# Designing an antibody against a STAS-like domain

The target is a STAS-like domain-containing protein from Succinivibrio sp. Its binding site combines a helical surface, which mixes charged, polar and hydrophobic side chains, with the tail at the end of the chain.

Target sequence: MAHVIKTVVLPDGALASRKNAIPYRQEILQILSENSDGLVNIDLKGVKTISGSFADECIGVLVMQIGFENLIKRIKLINGSQNVVRSIADAINIRKLEMSSQI

Starting antibody Fv: VH: QVQLQQPGAELVKPGASVKLSCKASGYSKLSPKMNWVKQRPGQGLEWIGNINTQNGVAHYNEKFKNKATLTVDTSSSTAYMQLSSLTSDDSAVYYCANIQDEINYWGQGTLVTVSA VL: DIVMTQAAPSVPVTPGESVSISCRSSKSLLDSYGYSLLYWFLQRPGQSPQLLIYRGSTRASGVPDRFSGSGSGTAFTLRISRVEAEDVGVYYCLQGLQLPGTFGAGTKLELK

Predicted complex (target, then binder):
């Protein structure tokens, strides 16, 4: 249905560092800013584990930066294990709850 | 392209209303919130409120809830602030801004002058 | 409302000197992940505010490294090393943790 604009591949292994997450979030934002519609896939194939901190910095913060509705419309997680996808979903959910109480 | 466009000035009479516009482009079109900020000549910054650009829900500083009304037109990527029952205290520069970590863009401001 | 206090309304400085500007909040600004939702802006004469620092200590893209932010929770400092003439203006802190957003009153950096 919606076409895929680009795939952003997350690093192999155990992802824990917020510092290392930031460039991936910024890449996602740049792709979305350059394309008015379509999907960005986030490929989790190599991800063994992901900390709440990395999941938040990479994806959770996007809720605050583009909104939950745009996130769901424009971003698709692919090839992730259930535990990794759940960690990302939890980060999204925390930020969704904070959206209405922060500026 | 990553910019918020505001008209430069509005001259209005006491007791009237004015509707200020803020058109988003570039990265600003992705932003879920538009903030509005007041600055009187020679004074500091005051946060008036913000509006969710996707669903139109607004939150106001209590000081401004009977003065300002925030709306959005998603089809034109334009946010609006209406100021009602204008007095000389409303003479100020009014900014629109996206403020979310490194996503931080400000319009150039609209100077509202309330003058008989 | 969270009250943001910038105790110094102005700071005189000679170019080449280093200065610190303080901001305190009446309540902790830590989010659920331990970042302080504290912004520093510079407003040069006749211009819109410019972001310098977000999350209390993270420098925005394009901001010179002579600007640094420190502190956490309720007490924050903006440090400007080797001040240049273009650094003149008013510095504001803003908390983004809680509605309504609140600015400090501003600290004007002036050349001696």

Numbering is sequential along each chain. The structures and binding effects below, however plausible, are computed and have not been measured. Each variant is built from the current lead and compared with it. Substitutions arrive in groups, so their individual effects remain inferences.

## Heavy-chain K33->Y, light-chain S32->E and L99->F

Predicted binding is sharply reduced, and no reliable pose emerges. In the starting design, heavy-chain K33 (CDR-H1) hydrogen-bonds to the target backbone at M99 and Q102, while light-chain L99 (CDR-L3) lies against the tail. Light-chain S32 (CDR-L1) hydrogen-bonds to target E98, so a glutamate there may be repelled.

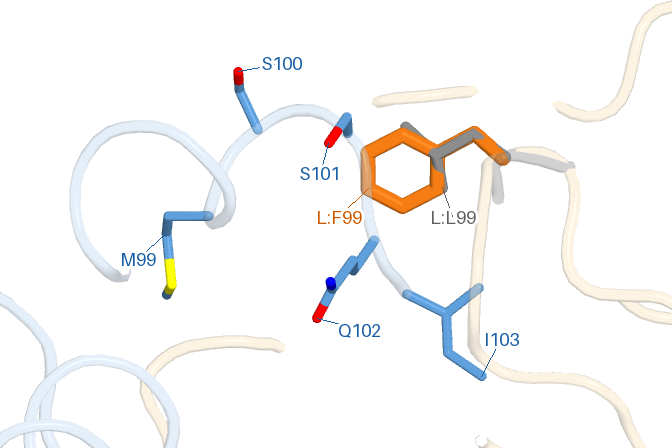
Light-chain L99->F is overlaid on the earlier pose near target M99 to I103, with the old side chain gray, the new one orange and the target blue. The close-ups each come from a single predicted structure, whose polar contacts are dashed; some don't hold up in repeat predictions, and the text doesn't count them.

## Heavy-chain L30->H, light-chain R55->S and G96->T

This variant ranks far lower. Heavy-chain position 30 (CDR-H1) trades packing against target L32, S33 and I66 for a hydrogen bond to the L32 backbone. Light-chain position 55 (CDR-L2) loses its salt bridge to target E57. Light-chain T96 (CDR-L3) adds packing on target I103, apparently too little to compensate.

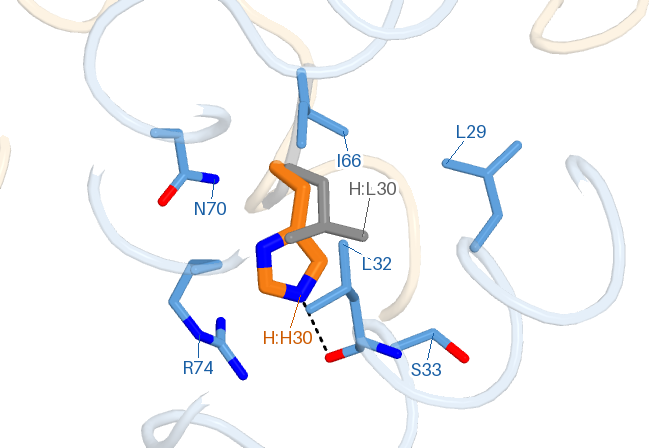
Heavy-chain L30->H is shown with target L32, S33 and I66.

## Heavy-chain H59->R and I99->A, light-chain R55->S

Predicted affinity decreases steeply, leaving no dependable pose. Heavy-chain H59 (CDR-H2) and I99 (CDR-H3) only graze the tail in the lead. The clearest loss is the salt bridge from light-chain R55 to target E57, which may matter despite the like charges of target R18, R25 and R95 nearby.

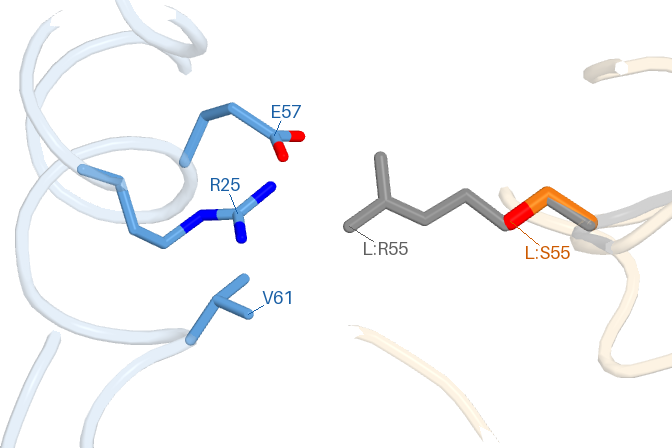
Light-chain R55->S is overlaid on the earlier pose near target R25, E57 and V61.

## Heavy-chain Y27->R and D101->N, light-chain L37->E

The variant ranks much lower and cannot be placed with confidence. Heavy-chain Y27 (CDR-H1) normally covers target L29, Q30 and S33, and light-chain L37 (CDR-L1) rests on target Q102. Charged replacements may suit these packing roles poorly. Heavy-chain D101 (CDR-H3) has little contact to lose.

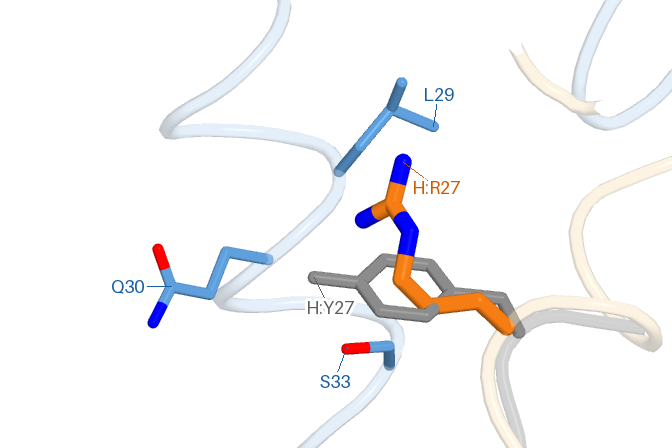
Heavy-chain Y27->R is overlaid on the earlier pose near target L29, Q30 and S33.

## Heavy-chain P32->L, light-chain D31->V and R55->F

Predicted binding is greatly reduced, with the pose uncertain. Heavy-chain P32 (CDR-H1) sits against target Q65 to G67 and M99, where leucine may fit badly. The light-chain substitutions remove the salt bridges from D31 (CDR-L1) to target R95 and from R55 to target E57.

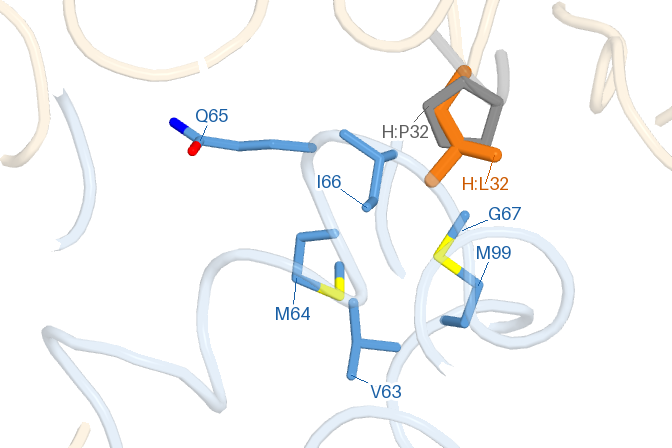
Heavy-chain P32->L is overlaid on the earlier pose near target Q65, I66, G67 and M99.

## Light-chain Y33->S, G96->P and L99->F

Predicted binding is improved, and this variant becomes the current lead. In CDR-L3, P96 keeps the backbone hydrogen bond to target I103 and adds packing there; proline may also stiffen the loop. Light-chain F99 still covers target S101 to I103, though its backbone bond to S101 is absent in this model.

In CDR-L1, serine gives up most of the tyrosine's contact with target R18, D56, I94 and R95. Light-chain R55 also no longer lies close to target R18 and R95, which may ease repulsion.

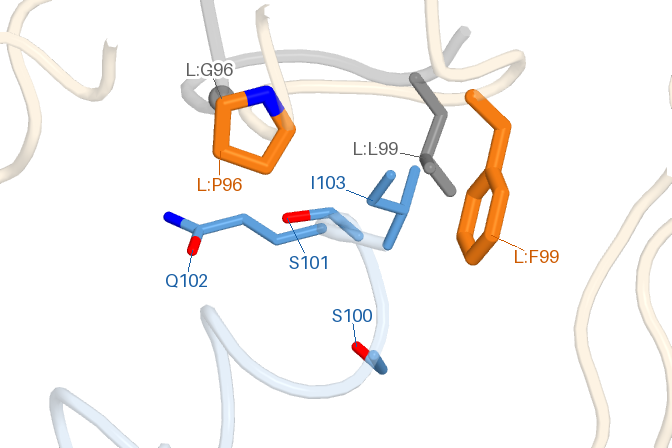
Light-chain L99->F and G96->P are shown with target S100 to I103.

## Heavy-chain E102->Y, light-chain P96->G and F99->L

Predicted affinity decreases sharply. Heavy-chain E102 (CDR-H3) forms a salt bridge with target R25 and a hydrogen bond with target Q65, whereas tyrosine merely packs on target L29. Reverting light-chain P96 also removes its packing on target I103. Either loss could contribute.

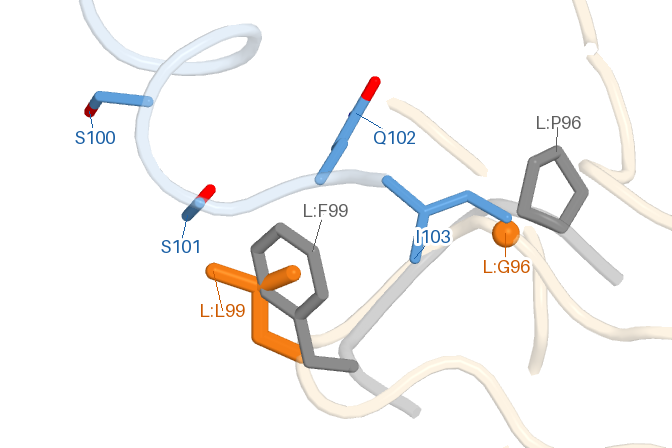
Light-chain F99->L and P96->G are shown with target S100 to I103.

## Heavy-chain P32->N, light-chain D31->Q and Y35->F

This variant ranks higher and is carried forward as the current lead. Heavy-chain N32 makes a backbone hydrogen bond with target Q65 while still packing on I66 and G67. Unlike proline, asparagine has a backbone NH to donate, which may explain the bond. Heavy-chain Q100 (CDR-H3) gains hydrogen bonds to the target backbone at M64 and Q65, although heavy-chain K33 loses its own to M99 and Q102.

Light-chain Q31 gives up the salt bridge to target R95 but removes a like charge beside target E98. Light-chain F35 (CDR-L1) packs on target R18 as tyrosine did.

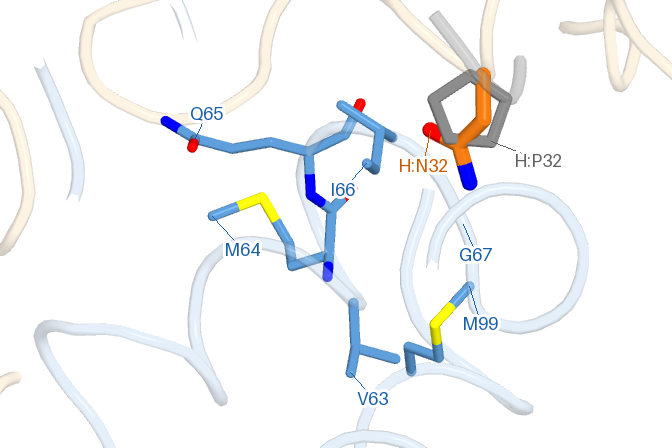
Heavy-chain P32->N is shown with target M64 to G67 and M99.

## Heavy-chain Q100->V, light-chain L37->I and F99->L

Predicted binding is reduced. Heavy-chain V100 still packs on target M64 and Q65 but lacks glutamine's hydrogen bonds, suggesting that this spot rewards a polar side chain. Light-chain I37 loses contact with target Q102, while light-chain L99 keeps the same partners as phenylalanine.

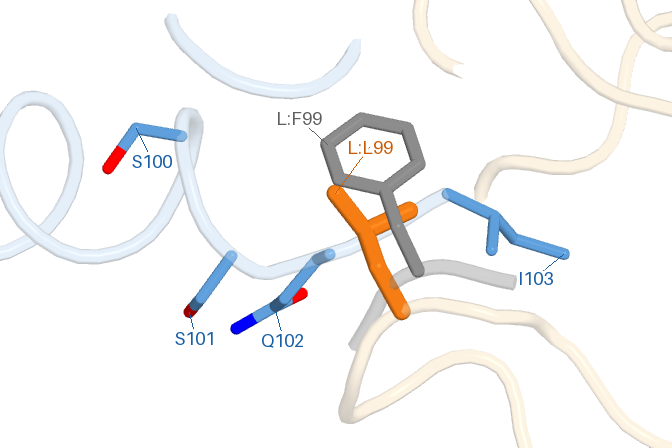
Light-chain F99->L is shown with target S100 to I103.

## Light-chain F35->D, F99->L and G101->I

The variant falls far below the lead and has no trustworthy pose. Aspartate might be expected to pair with target R18, but it removes the ring that packs there. Light-chain G101 (CDR-L3) just brushes target I103, and isoleucine may crowd that space.

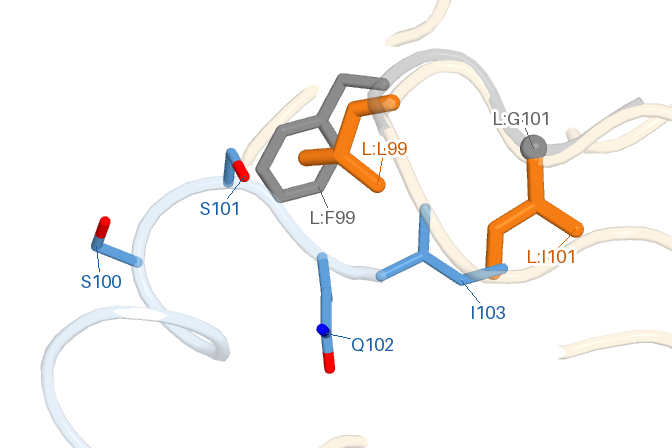
Light-chain F99->L and G101->I are overlaid on the earlier pose near target S100 to I103.

## Heavy-chain Q54->V, light-chain F99->P and G101->K

Predicted affinity drops a long way. Heavy-chain position 54 (CDR-H2) loses its hydrogen bond to the target I66 backbone. Light-chain P99 retains only packing on target I103, and light-chain K101 finds no steady partner. Heavy-chain W47, in the framework, also loses target I103, suggesting a looser hold on the tail.

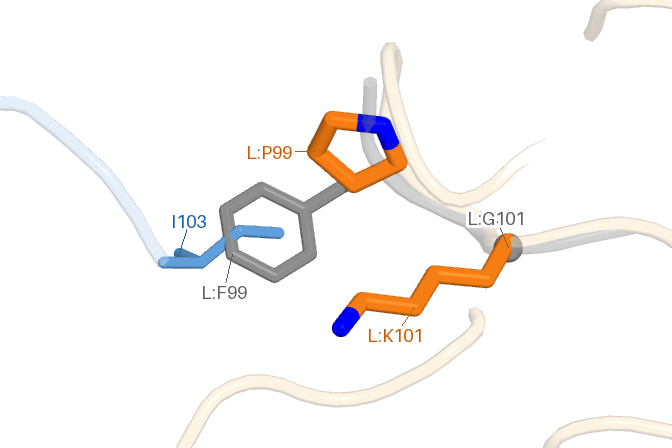
Light-chain F99->P and G101->K are shown with target I103, the old binder overlaid on the new pose.

## Heavy-chain N35->S, light-chain F35->T and R55->L

Predicted binding is strongly reduced, and the pose is unresolved. Heavy-chain N35 (CDR-H1) scarcely reaches target I103. The likelier costs are in the light chain, which loses the ring against target R18 and the charge that pairs with target E57.

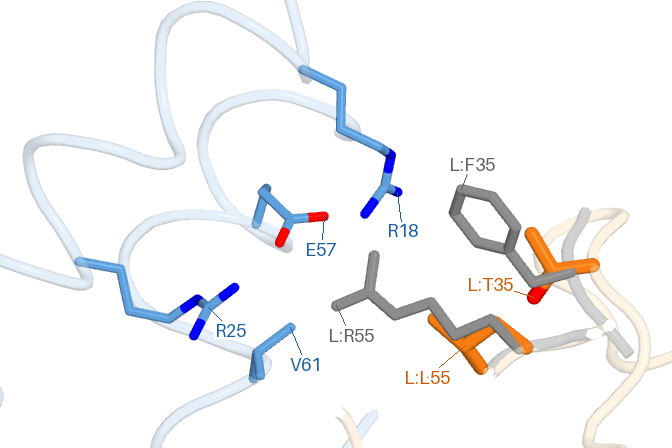
Light-chain R55->L and F35->T are overlaid on the earlier pose near target R18, R25 and E57.

## Heavy-chain N32->F, light-chain F99->W and G101->L

This variant ranks far lower. Heavy-chain F32 spreads across target M64 to G67 and M99, but the backbone bond to Q65 disappears. Light-chain W99 hydrogen-bonds to target I103 while losing S101 and Q102, and light-chain L101 makes no steady contact. Extra bulk seems to disturb the existing fit.

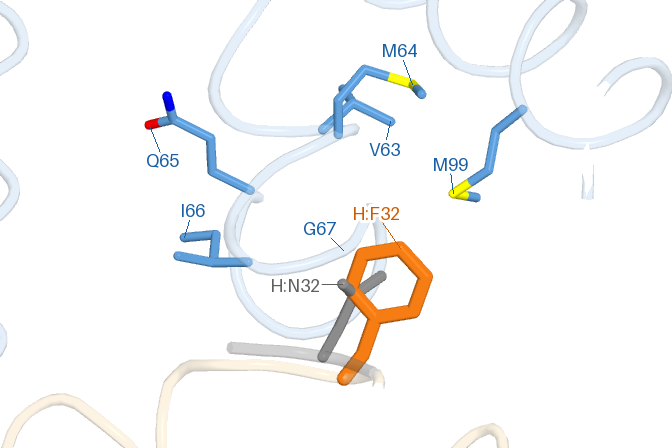
Heavy-chain N32->F is shown with target M64 to G67 and M99.

## Heavy-chain Y27->D, light-chain R55->S and L97->F

Predicted affinity decreases greatly, with no convincing pose. The variant removes both the heavy-chain ring over target L29 and the light-chain salt bridge to target E57, either of which could matter. Light-chain L97 (CDR-L3) only skims target S101 and Q102 in the lead.

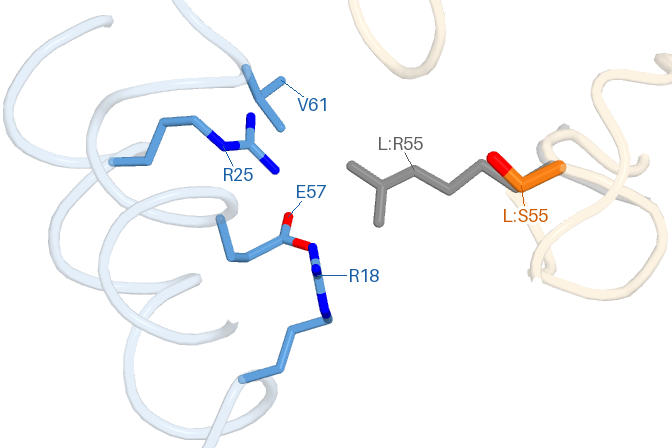
Light-chain R55->S is overlaid on the earlier pose near target R18, R25 and E57.

## Heavy-chain S31->G and N32->P, light-chain F99->L

The variant ranks much lower, and its placement is uncertain. Heavy-chain P32 cannot donate a backbone hydrogen bond to target Q65, and glycine next door may loosen CDR-H1. Both heavy-chain P32 and light-chain L99 occur in the starting design, so the contacts do not fully explain so large a fall.

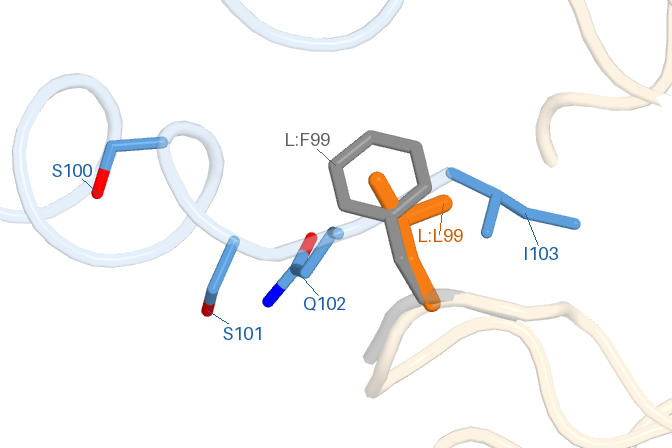
Light-chain F99->L is overlaid on the earlier pose near target S100 to I103.

## Heavy-chain Y27->A, light-chain S32->N and S33->K

Predicted binding is reduced by a wide margin. Heavy-chain A27 gains a backbone bond to target Q65 but abandons the packing on L29, Q30 and S33. Light-chain N32 loses serine's hydrogen bonds to target E98, and light-chain K33 only grazes target I94. Both chains appear to give up useful contacts.

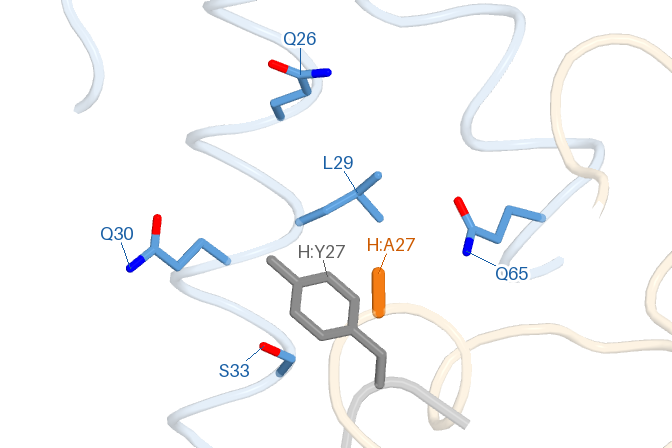
Heavy-chain Y27->A is shown with target L29, Q30, S33 and Q65.

## Heavy-chain N50->Q and D101->Y, light-chain G101->W

Predicted affinity decreases sharply. Heavy-chain Q50 (CDR-H2) now hydrogen-bonds to target I103, and heavy-chain Y101 reaches beyond target M64 to E98 and Q102. Light-chain W101 packs on target Q102 and I103. However, the pose shifts, and heavy-chain Y27 and L30 lose contacts along the target helix from L29 to S33. The local gains seem to come at the expense of overall fit.

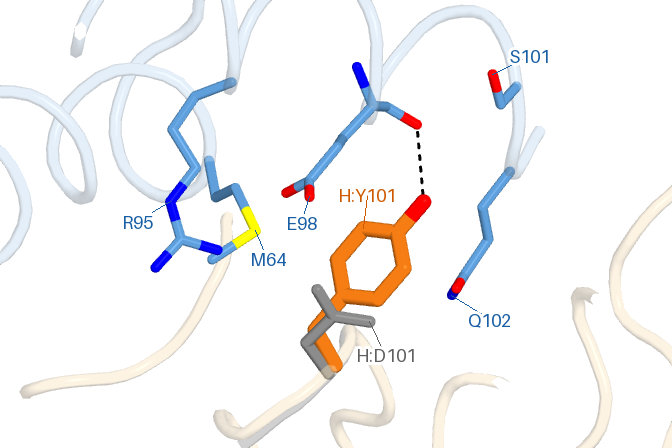
Heavy-chain D101->Y is shown with target M64, E98 and Q102, the old binder overlaid on the new pose.

## Heavy-chain A58->T, light-chain G34->D and F99->L

This variant ranks far lower and yields no reliable pose. Neither heavy-chain A58 (CDR-H2) nor light-chain G34 (CDR-L1) steadily touches the target, and leucine at light-chain 99 has previously kept its tail contacts. The contacts leave the result unexplained, though replacing glycine could distort the loop.

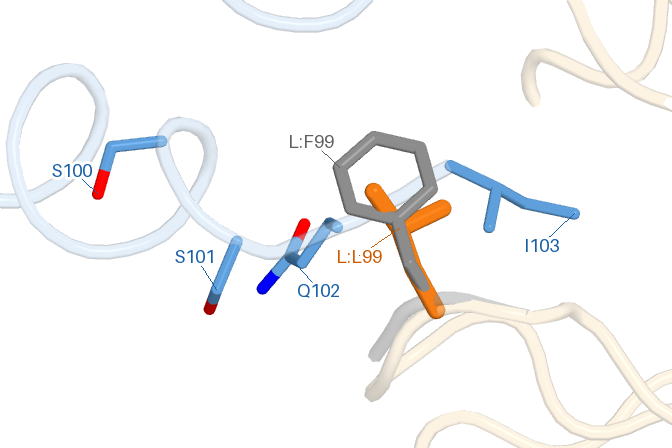
Light-chain F99->L is overlaid on the earlier pose near target S100 to I103.

## The final design and what the target wants

The best design carries heavy-chain P32->N and light-chain D31->Q, Y33->S, Y35->F, G96->P and L99->F. It ranks far higher than the start, and its interface is predicted with confidence.

Final design: VH: QVQLQQPGAELVKPGASVKLSCKASGYSKLSNKMNWVKQRPGQGLEWIGNINTQNGVAHYNEKFKNKATLTVDTSSSTAYMQLSSLTSDDSAVYYCANIQDEINYWGQGTLVTVSA VL: DIVMTQAAPSVPVTPGESVSISCRSSKSLLQSSGFSLLYWFLQRPGQSPQLLIYRGSTRASGVPDRFSGSGSGTAFTLRISRVEAEDVGVYYCLQPLQFPGTFGAGTKLELK

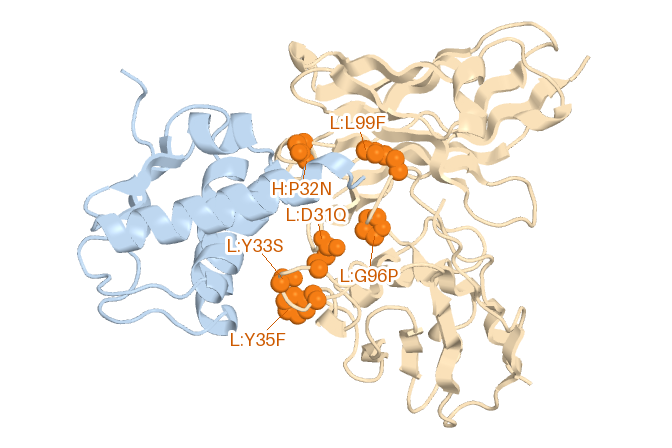
The final complex shows the target in pale blue, the binder in pale orange and the side chains that differ from the start as orange spheres.

On the target helix around L29 and S33, the predictions favor aromatic and aliphatic packing from heavy-chain Y27 and L30. Around target M64 to I66, they favor hydrogen bonds to the backbone from heavy-chain N32, Q54 and Q100.

The charged surface is best matched by heavy-chain E102 against target R25 and light-chain R55 against target E57. Light-chain S32 supplies a small polar partner for target E98, and light-chain F35 a ring for target R18. The target's tail favors hydrophobic enclosure by heavy-chain W47 and light-chain L37, P96 and F99, with the last two also pairing with its backbone.

The predictions argue against removing those salt bridges, replacing the packing residues with charged ones, or adding bulk at heavy-chain 32 or light-chain G101. Since no substitution is tested alone, these preferences are firmest as a combination.